The starting design is a 125-residue nanobody (VHH) modelled against glutaredoxin, with CDR3 running along the target's loops and CDR2 resting on a neighbouring, largely nonpolar patch. All structures and binding outcomes here come from computation, and none has been measured.

Target sequence: MPAVRMYSTRICPYCMMAERLLNQKGVQVEKILIDHDREQMQKMIELTQRRTVPQIFIGEYHVGGYDDLVALEVAGKLDELLKAD

Starting design: QVQLQESGGGLVQAGGSLRLSCAASGRTFSIGLMGWYRQAPGKEREFVATILWNGGTLYADSVKGRFTISRDNAKNTVYLQMNSLKPEDTAVYYCAADNGKGGEMPIFPEDWDYWGQGTQVTVSS

Folding the sequences together gives this model.
Amino acid sequence: MPAVRMYSTRICPYCMMAERLLNQKGVQVEKILIDHDREQMQKMIELTQRRTVPQIFIGEYHVGGYDDLVALEVAGKLDELLKAD
Amino acid sequence: QVQLQESGGGLVQAGGSLRLSCAASGRTFSIGLMGWYRQAPGKEREFVATILWNGGTLYADSVKGRFTISRDNAKNTVYLQMNSLKPEDTAVYYCAADNGKGGEMPIFPEDWDYWGQGTQVTVSS
């Protein structure tokens, strides 16, 4: 099972929703809090070209935000990504 | 194309309560989240509370347990019930809304899509 990482802030409703969905899949999400971590914030912006959270990664695959995660689930592809390697 | 109008601010003694309202008008169907920020003189704008289209809520630690955000979908209005007010709650309170594109929220306040004009809340000791 690939590592699942999520760039987040302490106060982020969409991050909470994304984490809840992933937890329901039996996944422990590694949250990367950027509120007071300028290096991680700049890394997220560089990797994604976005100034928004959540930014979700399954392994090296950039999923995007909560809506992107839901779209993978609805399409039946989220389980496949979580099983890879 | 969304306008936000705050109301309900004023002067109140410490320990008192106020209820702020934020009425949204225009193309309100695209709003994914609404919330409140506040700014005291000489300080940066500070997050207070947010509510999602689906009713999910989050609060800053400084107001948790004292403030409640709620929404009336029929009126496109968000409320902030502020109880047990303290002098440090004195600030201009701003309503903000964001489309929440992609199920994402901005990390910087200046990137939110829409802002109200602000309403003054003053808590006297």

Numbering is sequential along each chain, not an antibody scheme, and mutations are always in the binder. The binder's Phe47, Thr50, Leu52 and Leu58 cover the target from Ile11 to Met17. In CDR3, Gly102, Gly103, Met105 and Ile107 form backbone hydrogen bonds with target Asp67, Tyr66, Val53 and Arg51, respectively. Salt bridges join binder Glu104 to target Arg50, and binder Glu110 and Asp111 to target Arg51.

Owing to p.Gly103Asp and p.Asp111Tyr, the complex is predicted to weaken greatly. No reliable pose emerges. Gly103 bonds to target Tyr66 and Asp67, so an aspartate there may crowd an already acidic spot, while Tyr111 cannot keep the salt bridge to target Arg51. Either could be responsible, and the starting design remains the running best.

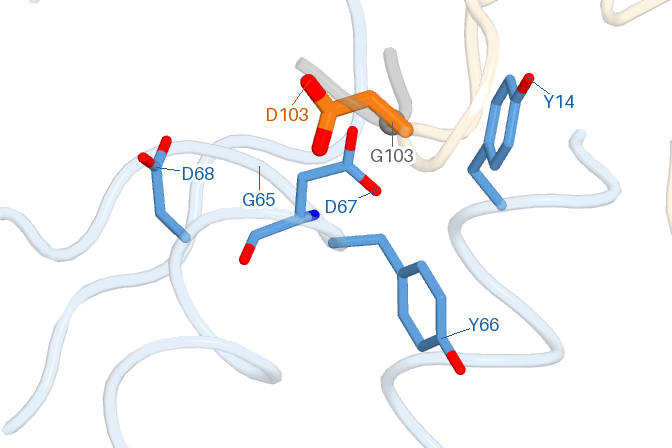
The p.Gly103Asp site laid onto the earlier pose, with the old residue gray, the new orange, and target Tyr14, Tyr66, Asp67 and Asp68 blue. In every panel, a dashed line is a polar contact in that particular model; the text counts only contacts that most of the models share.

If we introduce p.Ile107Leu and p.Phe108Gln, we see looser predicted binding. Leu107 stays among target Ile34, Met41 and Val53 and reaches Met44, but loses the backbone bond to Arg51. Gln108 gives up the ring's packing against target Met41 and Arg51, and the salt bridges from binder Glu110 and Asp111 also disappear.

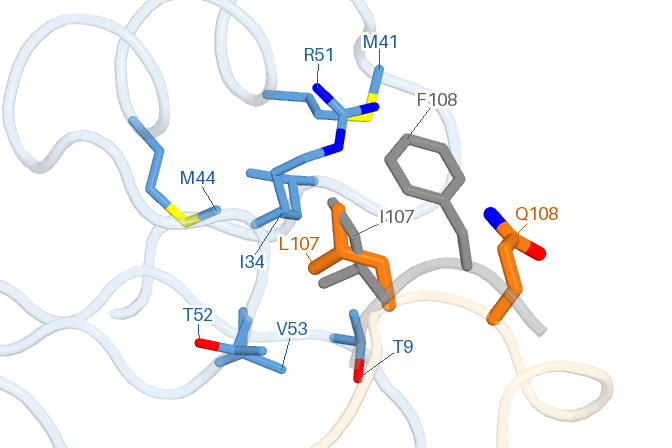
Mutations p.Ile107Leu and p.Phe108Gln beside target Ile34, Met41, Met44 and Arg51.

Once p.Pro106Ile is made, the modelled interaction is severely undermined. Pro106 only grazes target Arg51 and Thr52, yet the variant cannot be placed with confidence. The rigid proline ring probably shapes CDR3 so that its neighbours can pair with the target's backbone.

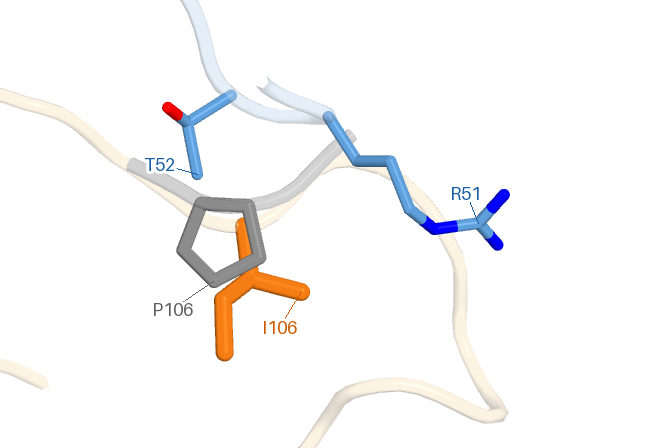
Mutation p.Pro106Ile near target Arg51 and Thr52.

Owing to p.Glu110Arg, the predicted complex strengthens. The contacts do not explain why: the salt bridge to target Arg51 goes, and Arg110 finds no lasting partner. Binder Leu33 gains target Pro13, but binder Ile107 loses its backbone bond and some packing. This variant becomes the running best.

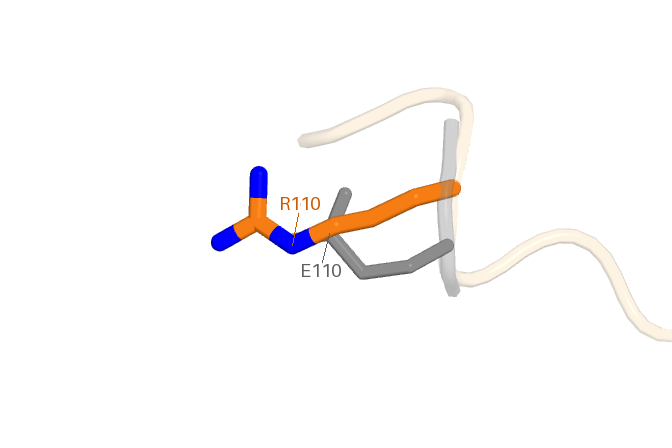
Mutation p.Glu110Arg, with the old binder laid onto the new pose and no target residue near enough to draw.

If we introduce p.Gly32Gln in CDR1, the prediction is much looser binding. Like glycine, Gln32 only brushes target Tyr14. Around it, binder Thr50, Leu52 and Met105 lose target Pro13, Tyr14 and Cys12, respectively. Gains elsewhere, including a salt bridge from binder Asp61 to target Arg10, apparently do not compensate.

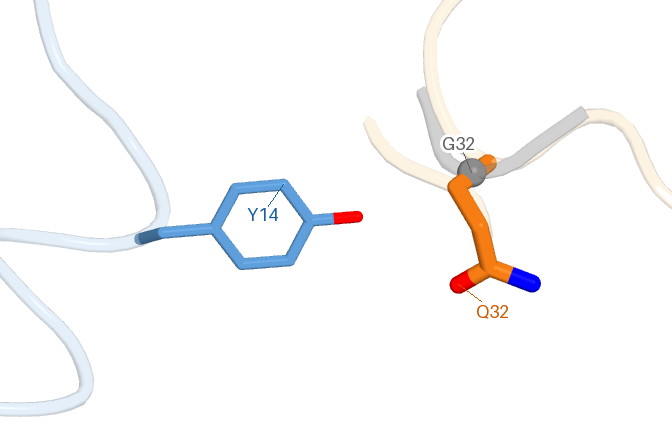
Mutation p.Gly32Gln beside target Tyr14.

Once p.Leu52Val and p.Glu104Lys are made, the computed interaction is undermined. The shorter Val52 holds target Pro13 and Tyr14 but no longer reaches Met17. Lys104 puts a positive charge beside target Arg50 in place of a salt bridge, and drops the hydrogen bonds to Thr52, Gln55 and Gly65. Both mutations plausibly contribute.

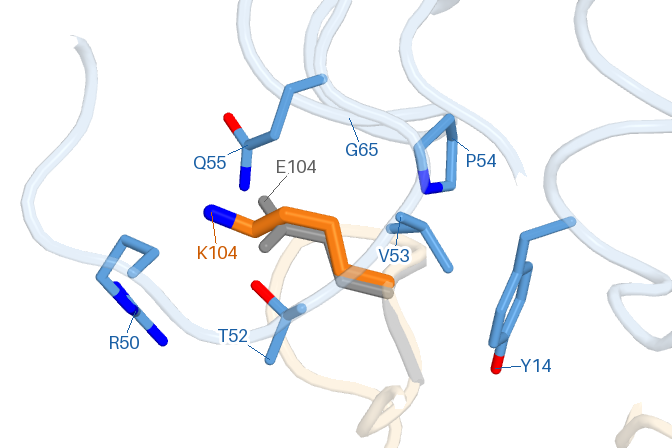
Mutation p.Glu104Lys among target Arg50, Thr52, Gln55 and Gly65.

Owing to p.Gly100Val and p.Gly102Ile, the modelled complex weakens sharply. Position 100 trades a glancing contact with target Tyr14 for one with Thr52. Ile102 loses the backbone bond to target Asp67, as does binder Gly103. Side chains that branch close to the backbone restrict its angles, which may distort this stretch of CDR3.

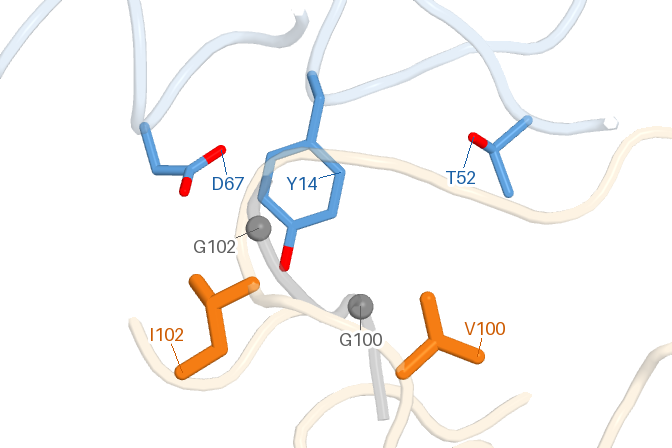
Mutations p.Gly100Val and p.Gly102Ile with target Tyr14, Thr52 and Asp67.

If we introduce p.Gly32Asn and p.Glu104Arg, we can expect looser binding. Position 32 still just skims target Tyr14. Arg104 forms a salt bridge with target Asp68 and keeps a hydrogen bond to Thr52, but faces the like charge of Arg50 and loses the bonds to Gln55 and Gly65. Its effect cannot be separated from that of binder Asn32.

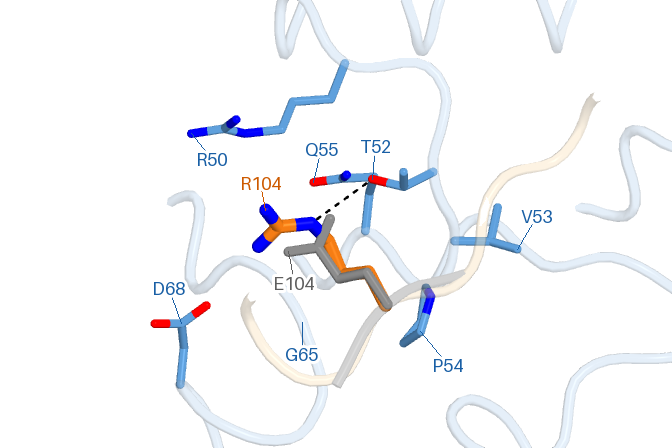
Mutation p.Glu104Arg among target Arg50, Thr52, Gln55 and Asp68.

Once p.Ile107Val is made, the predicted interaction is undermined. Valine keeps target Ile34 and Met41, adds Thr9, and exchanges packing against Arg51 for a backbone bond. Being a carbon smaller, it may fill this largely hydrophobic pocket less completely.

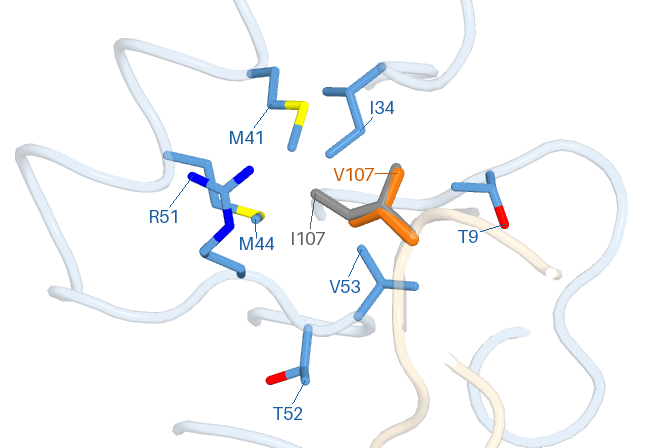
Mutation p.Ile107Val among target Thr9, Ile34, Met41 and Arg51.

Owing to p.Gly32Leu, the complex is computed to weaken greatly. Glycine lies at the edge of target Tyr14, while leucine makes no consistent contact, and binder Ile107 gains target Met44. These contacts explain little. Since every variant replacing Gly32 fares worse, CDR1 may need glycine's small size or backbone freedom.

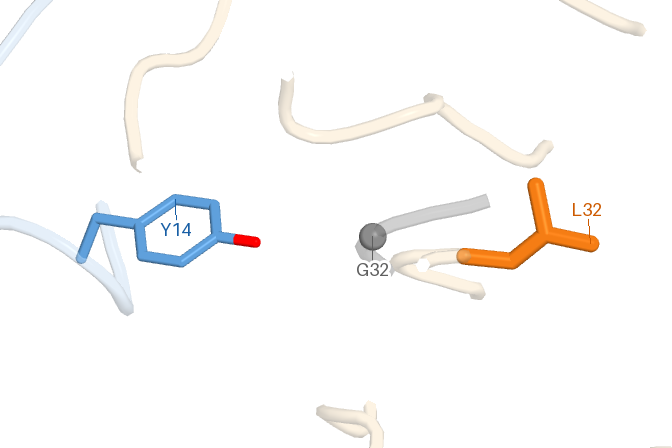
Mutation p.Gly32Leu near target Tyr14.

If we introduce p.Gly103Phe, we see far looser predicted binding. Glycine's backbone bonds to target Tyr66 and Asp67, whereas the variant has no dependable pose. As with the earlier aspartate, this close approach seems to leave no room for a side chain.

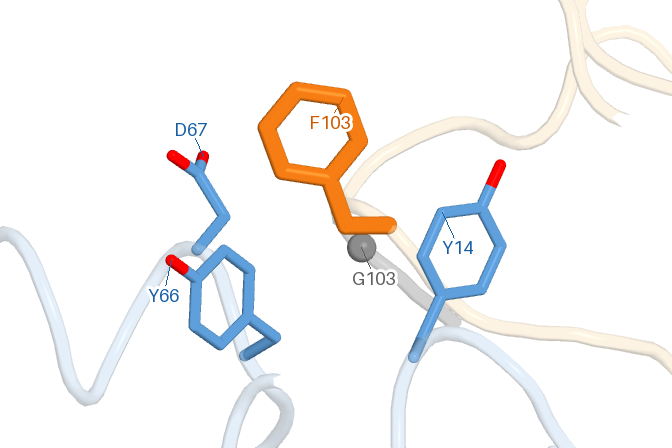
Mutation p.Gly103Phe with target Tyr14, Tyr66 and Asp67.

Once p.Ile107Thr is made, the modelled interaction is undermined. Threonine lies against target Thr9, Ile34 and Met41, and bonds to the backbone of Arg51 instead of packing against that residue. Binder Leu33 and Leu58 also lose packing. A smaller, more polar residue appears to suit this pocket less well than isoleucine.

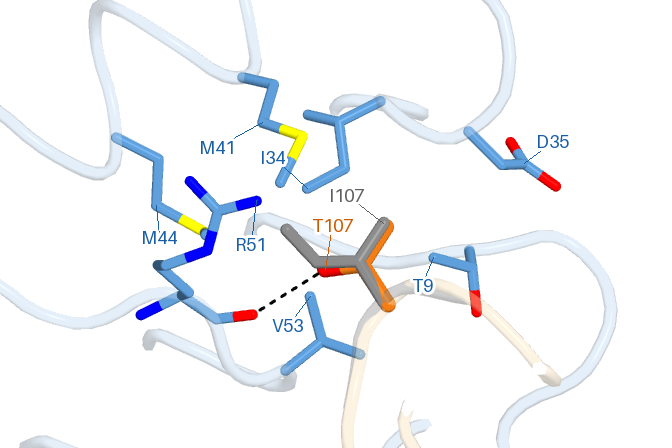
Mutation p.Ile107Thr among target Thr9, Ile34, Met41 and Arg51.

Owing to p.Leu58Gly in CDR2, the complex is predicted to strengthen. Leucine rests on target Ile11 and Met16, while glycine hardly reaches Ile11 and Pro13. Some packing is lost elsewhere, but binder Gly102 and Ile107 gain backbone bonds to target Tyr66 and Arg51, and binder Met105 shifts onto target Ile11. Removing bulk may let CDR3 seat better. The running best now carries Gly58 and Arg110.

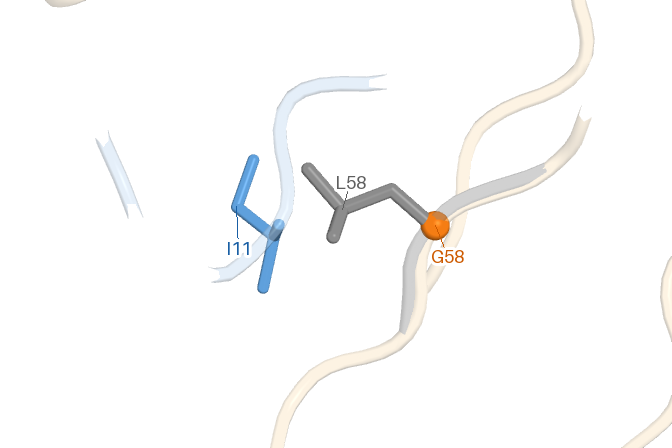
Mutation p.Leu58Gly beside target Ile11, with the old binder laid onto the new pose.

If we introduce p.Arg110Glu and p.Trp112Tyr, the computed result is looser binding. Arg110 now sits near the like charge of target Arg51, and glutamate restores the salt bridge. Neither residue at 112 holds the target steadily, and binder Met105 loses target Ile11. The bridge again brings no evident benefit, although Tyr112 may account for the decline.

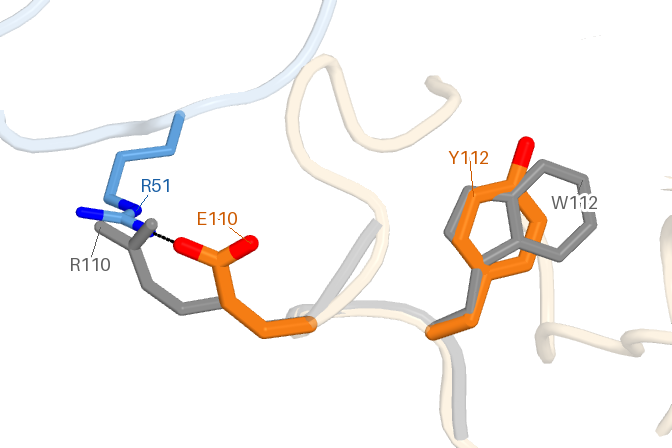
Mutations p.Arg110Glu and p.Trp112Tyr with target Arg51.

Once p.Asp111Pro is made, the predicted interaction is severely undermined. The acid that pairs with target Arg51 is gone, and no trustworthy pose remains. Proline also constrains the backbone, so the cause could be charge, loop shape or both.

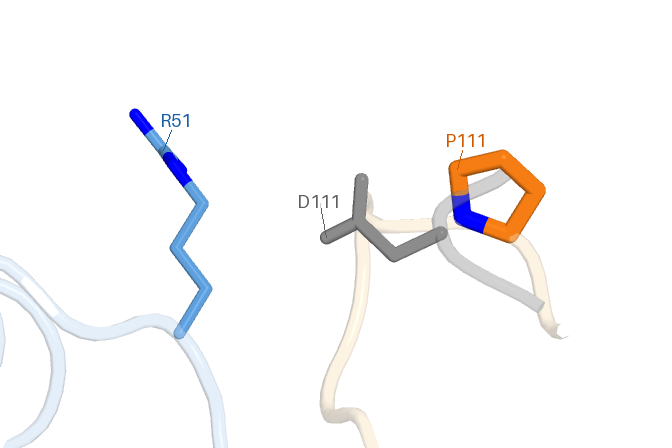
Mutation p.Asp111Pro near target Arg51.

Owing to p.Gly100Ser and p.Phe108Ile, the modelled complex weakens. Ser100 turns a faint contact with target Tyr14 into packing and a hydrogen bond. Ile108 keeps target Arg51 but loses Met41, and binder Gly102 loses its bond to target Tyr66. The missing aromatic ring is a plausible cause, though it is not tested alone.

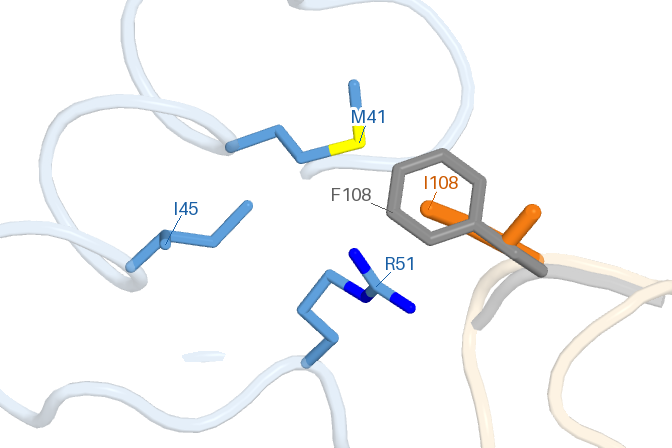
Mutation p.Phe108Ile beside target Met41, Ile45 and Arg51.

If we introduce p.Leu52Tyr, we can expect much looser binding. Leucine covers target Pro13 and Tyr14, but tyrosine keeps only Pro13. Binder Thr50, Gly102 and Met105 lose contacts too, suggesting that the larger ring shifts the whole binding face.

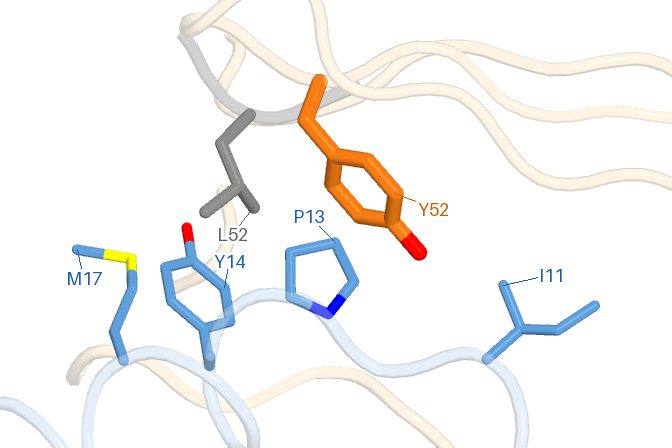
Mutation p.Leu52Tyr with target Ile11, Pro13, Tyr14 and Met17.

Once p.Gly58Asn is made, the computed interaction is greatly undermined. Asparagine meets target Ile11 more fully than glycine does, but binder Thr50 leaves target Pro13 and binder Gly102 loses its bond to target Tyr66. That bond is also absent with Leu58, so a side chain here may hinder the seating of CDR3.

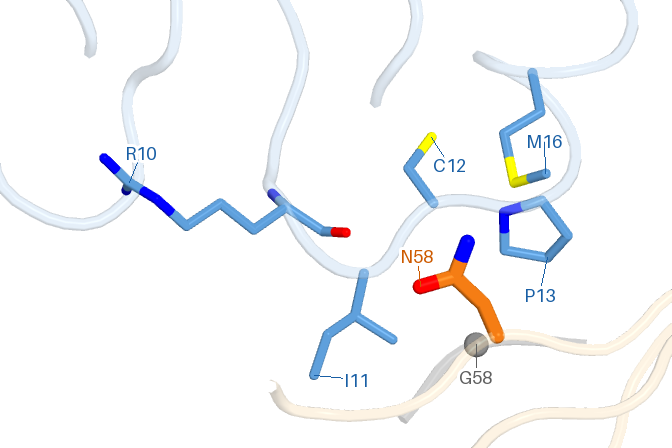
Mutation p.Gly58Asn near target Arg10, Ile11, Pro13 and Met16.

Owing to p.Gly56Val and p.Gly102Asn, the predicted complex strengthens. Where Gly56 scarcely reaches target Pro13, valine lays a nonpolar side chain against Pro13 and Met16. Asn102 preserves the backbone bonds to target Tyr66 and Asp67, and binder Leu33 gains target Pro13 and Tyr14. The added packing may explain the gain, but neither mutation is isolated. Both are carried forward.

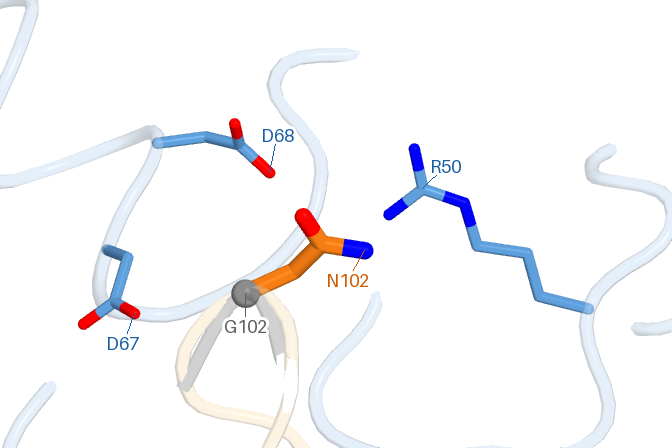
Mutation p.Gly102Asn with target Arg50, Asp67 and Asp68.

The overall best combines p.Gly56Val, p.Leu58Gly, p.Gly102Asn and p.Glu110Arg. It has a confidently modelled interface and is predicted to bind far better than the starting design.

Final design: QVQLQESGGGLVQAGGSLRLSCAASGRTFSIGLMGWYRQAPGKEREFVATILWNGVTGYADSVKGRFTISRDNAKNTVYLQMNSLKPEDTAVYYCAADNGKNGEMPIFPRDWDYWGQGTQVTVSS

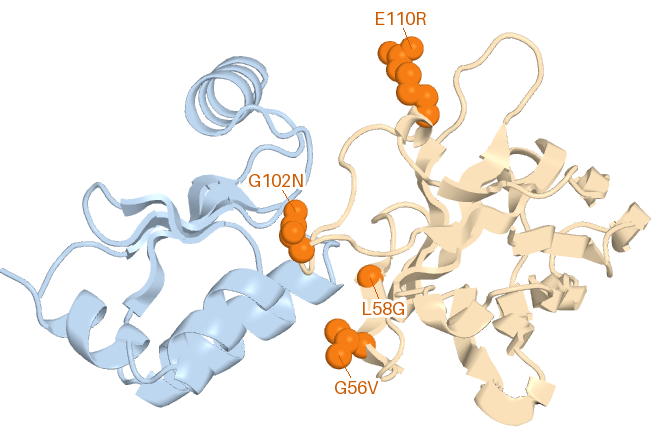
The whole final complex, with the target pale blue, the binder pale orange and side chains that differ from the start as orange spheres.

Against this target, the predictions favor a CDR3 whose backbone at 102, 103, 105 and 107 pairs with target Asp67, Tyr66, Val53 and Arg51. They favor binder Glu104 facing target Arg50, binder Asp111 facing target Arg51, and binder Ile107 and Phe108 on the hydrophobic surface around target Met41. Moderately sized aliphatic side chains at binder 33, 52 and 56 suit the patch around target Pro13, and arginine is preferred to glutamate at binder 110.

They also favor keeping the binder residues that seem to set the fit: glycine at 32, 58 and 103, and proline at 106. The changes to avoid are a bulky ring at 52, a smaller or polar residue at 107, proline at 111 and, on the evidence of paired mutations only, a positive charge at 104.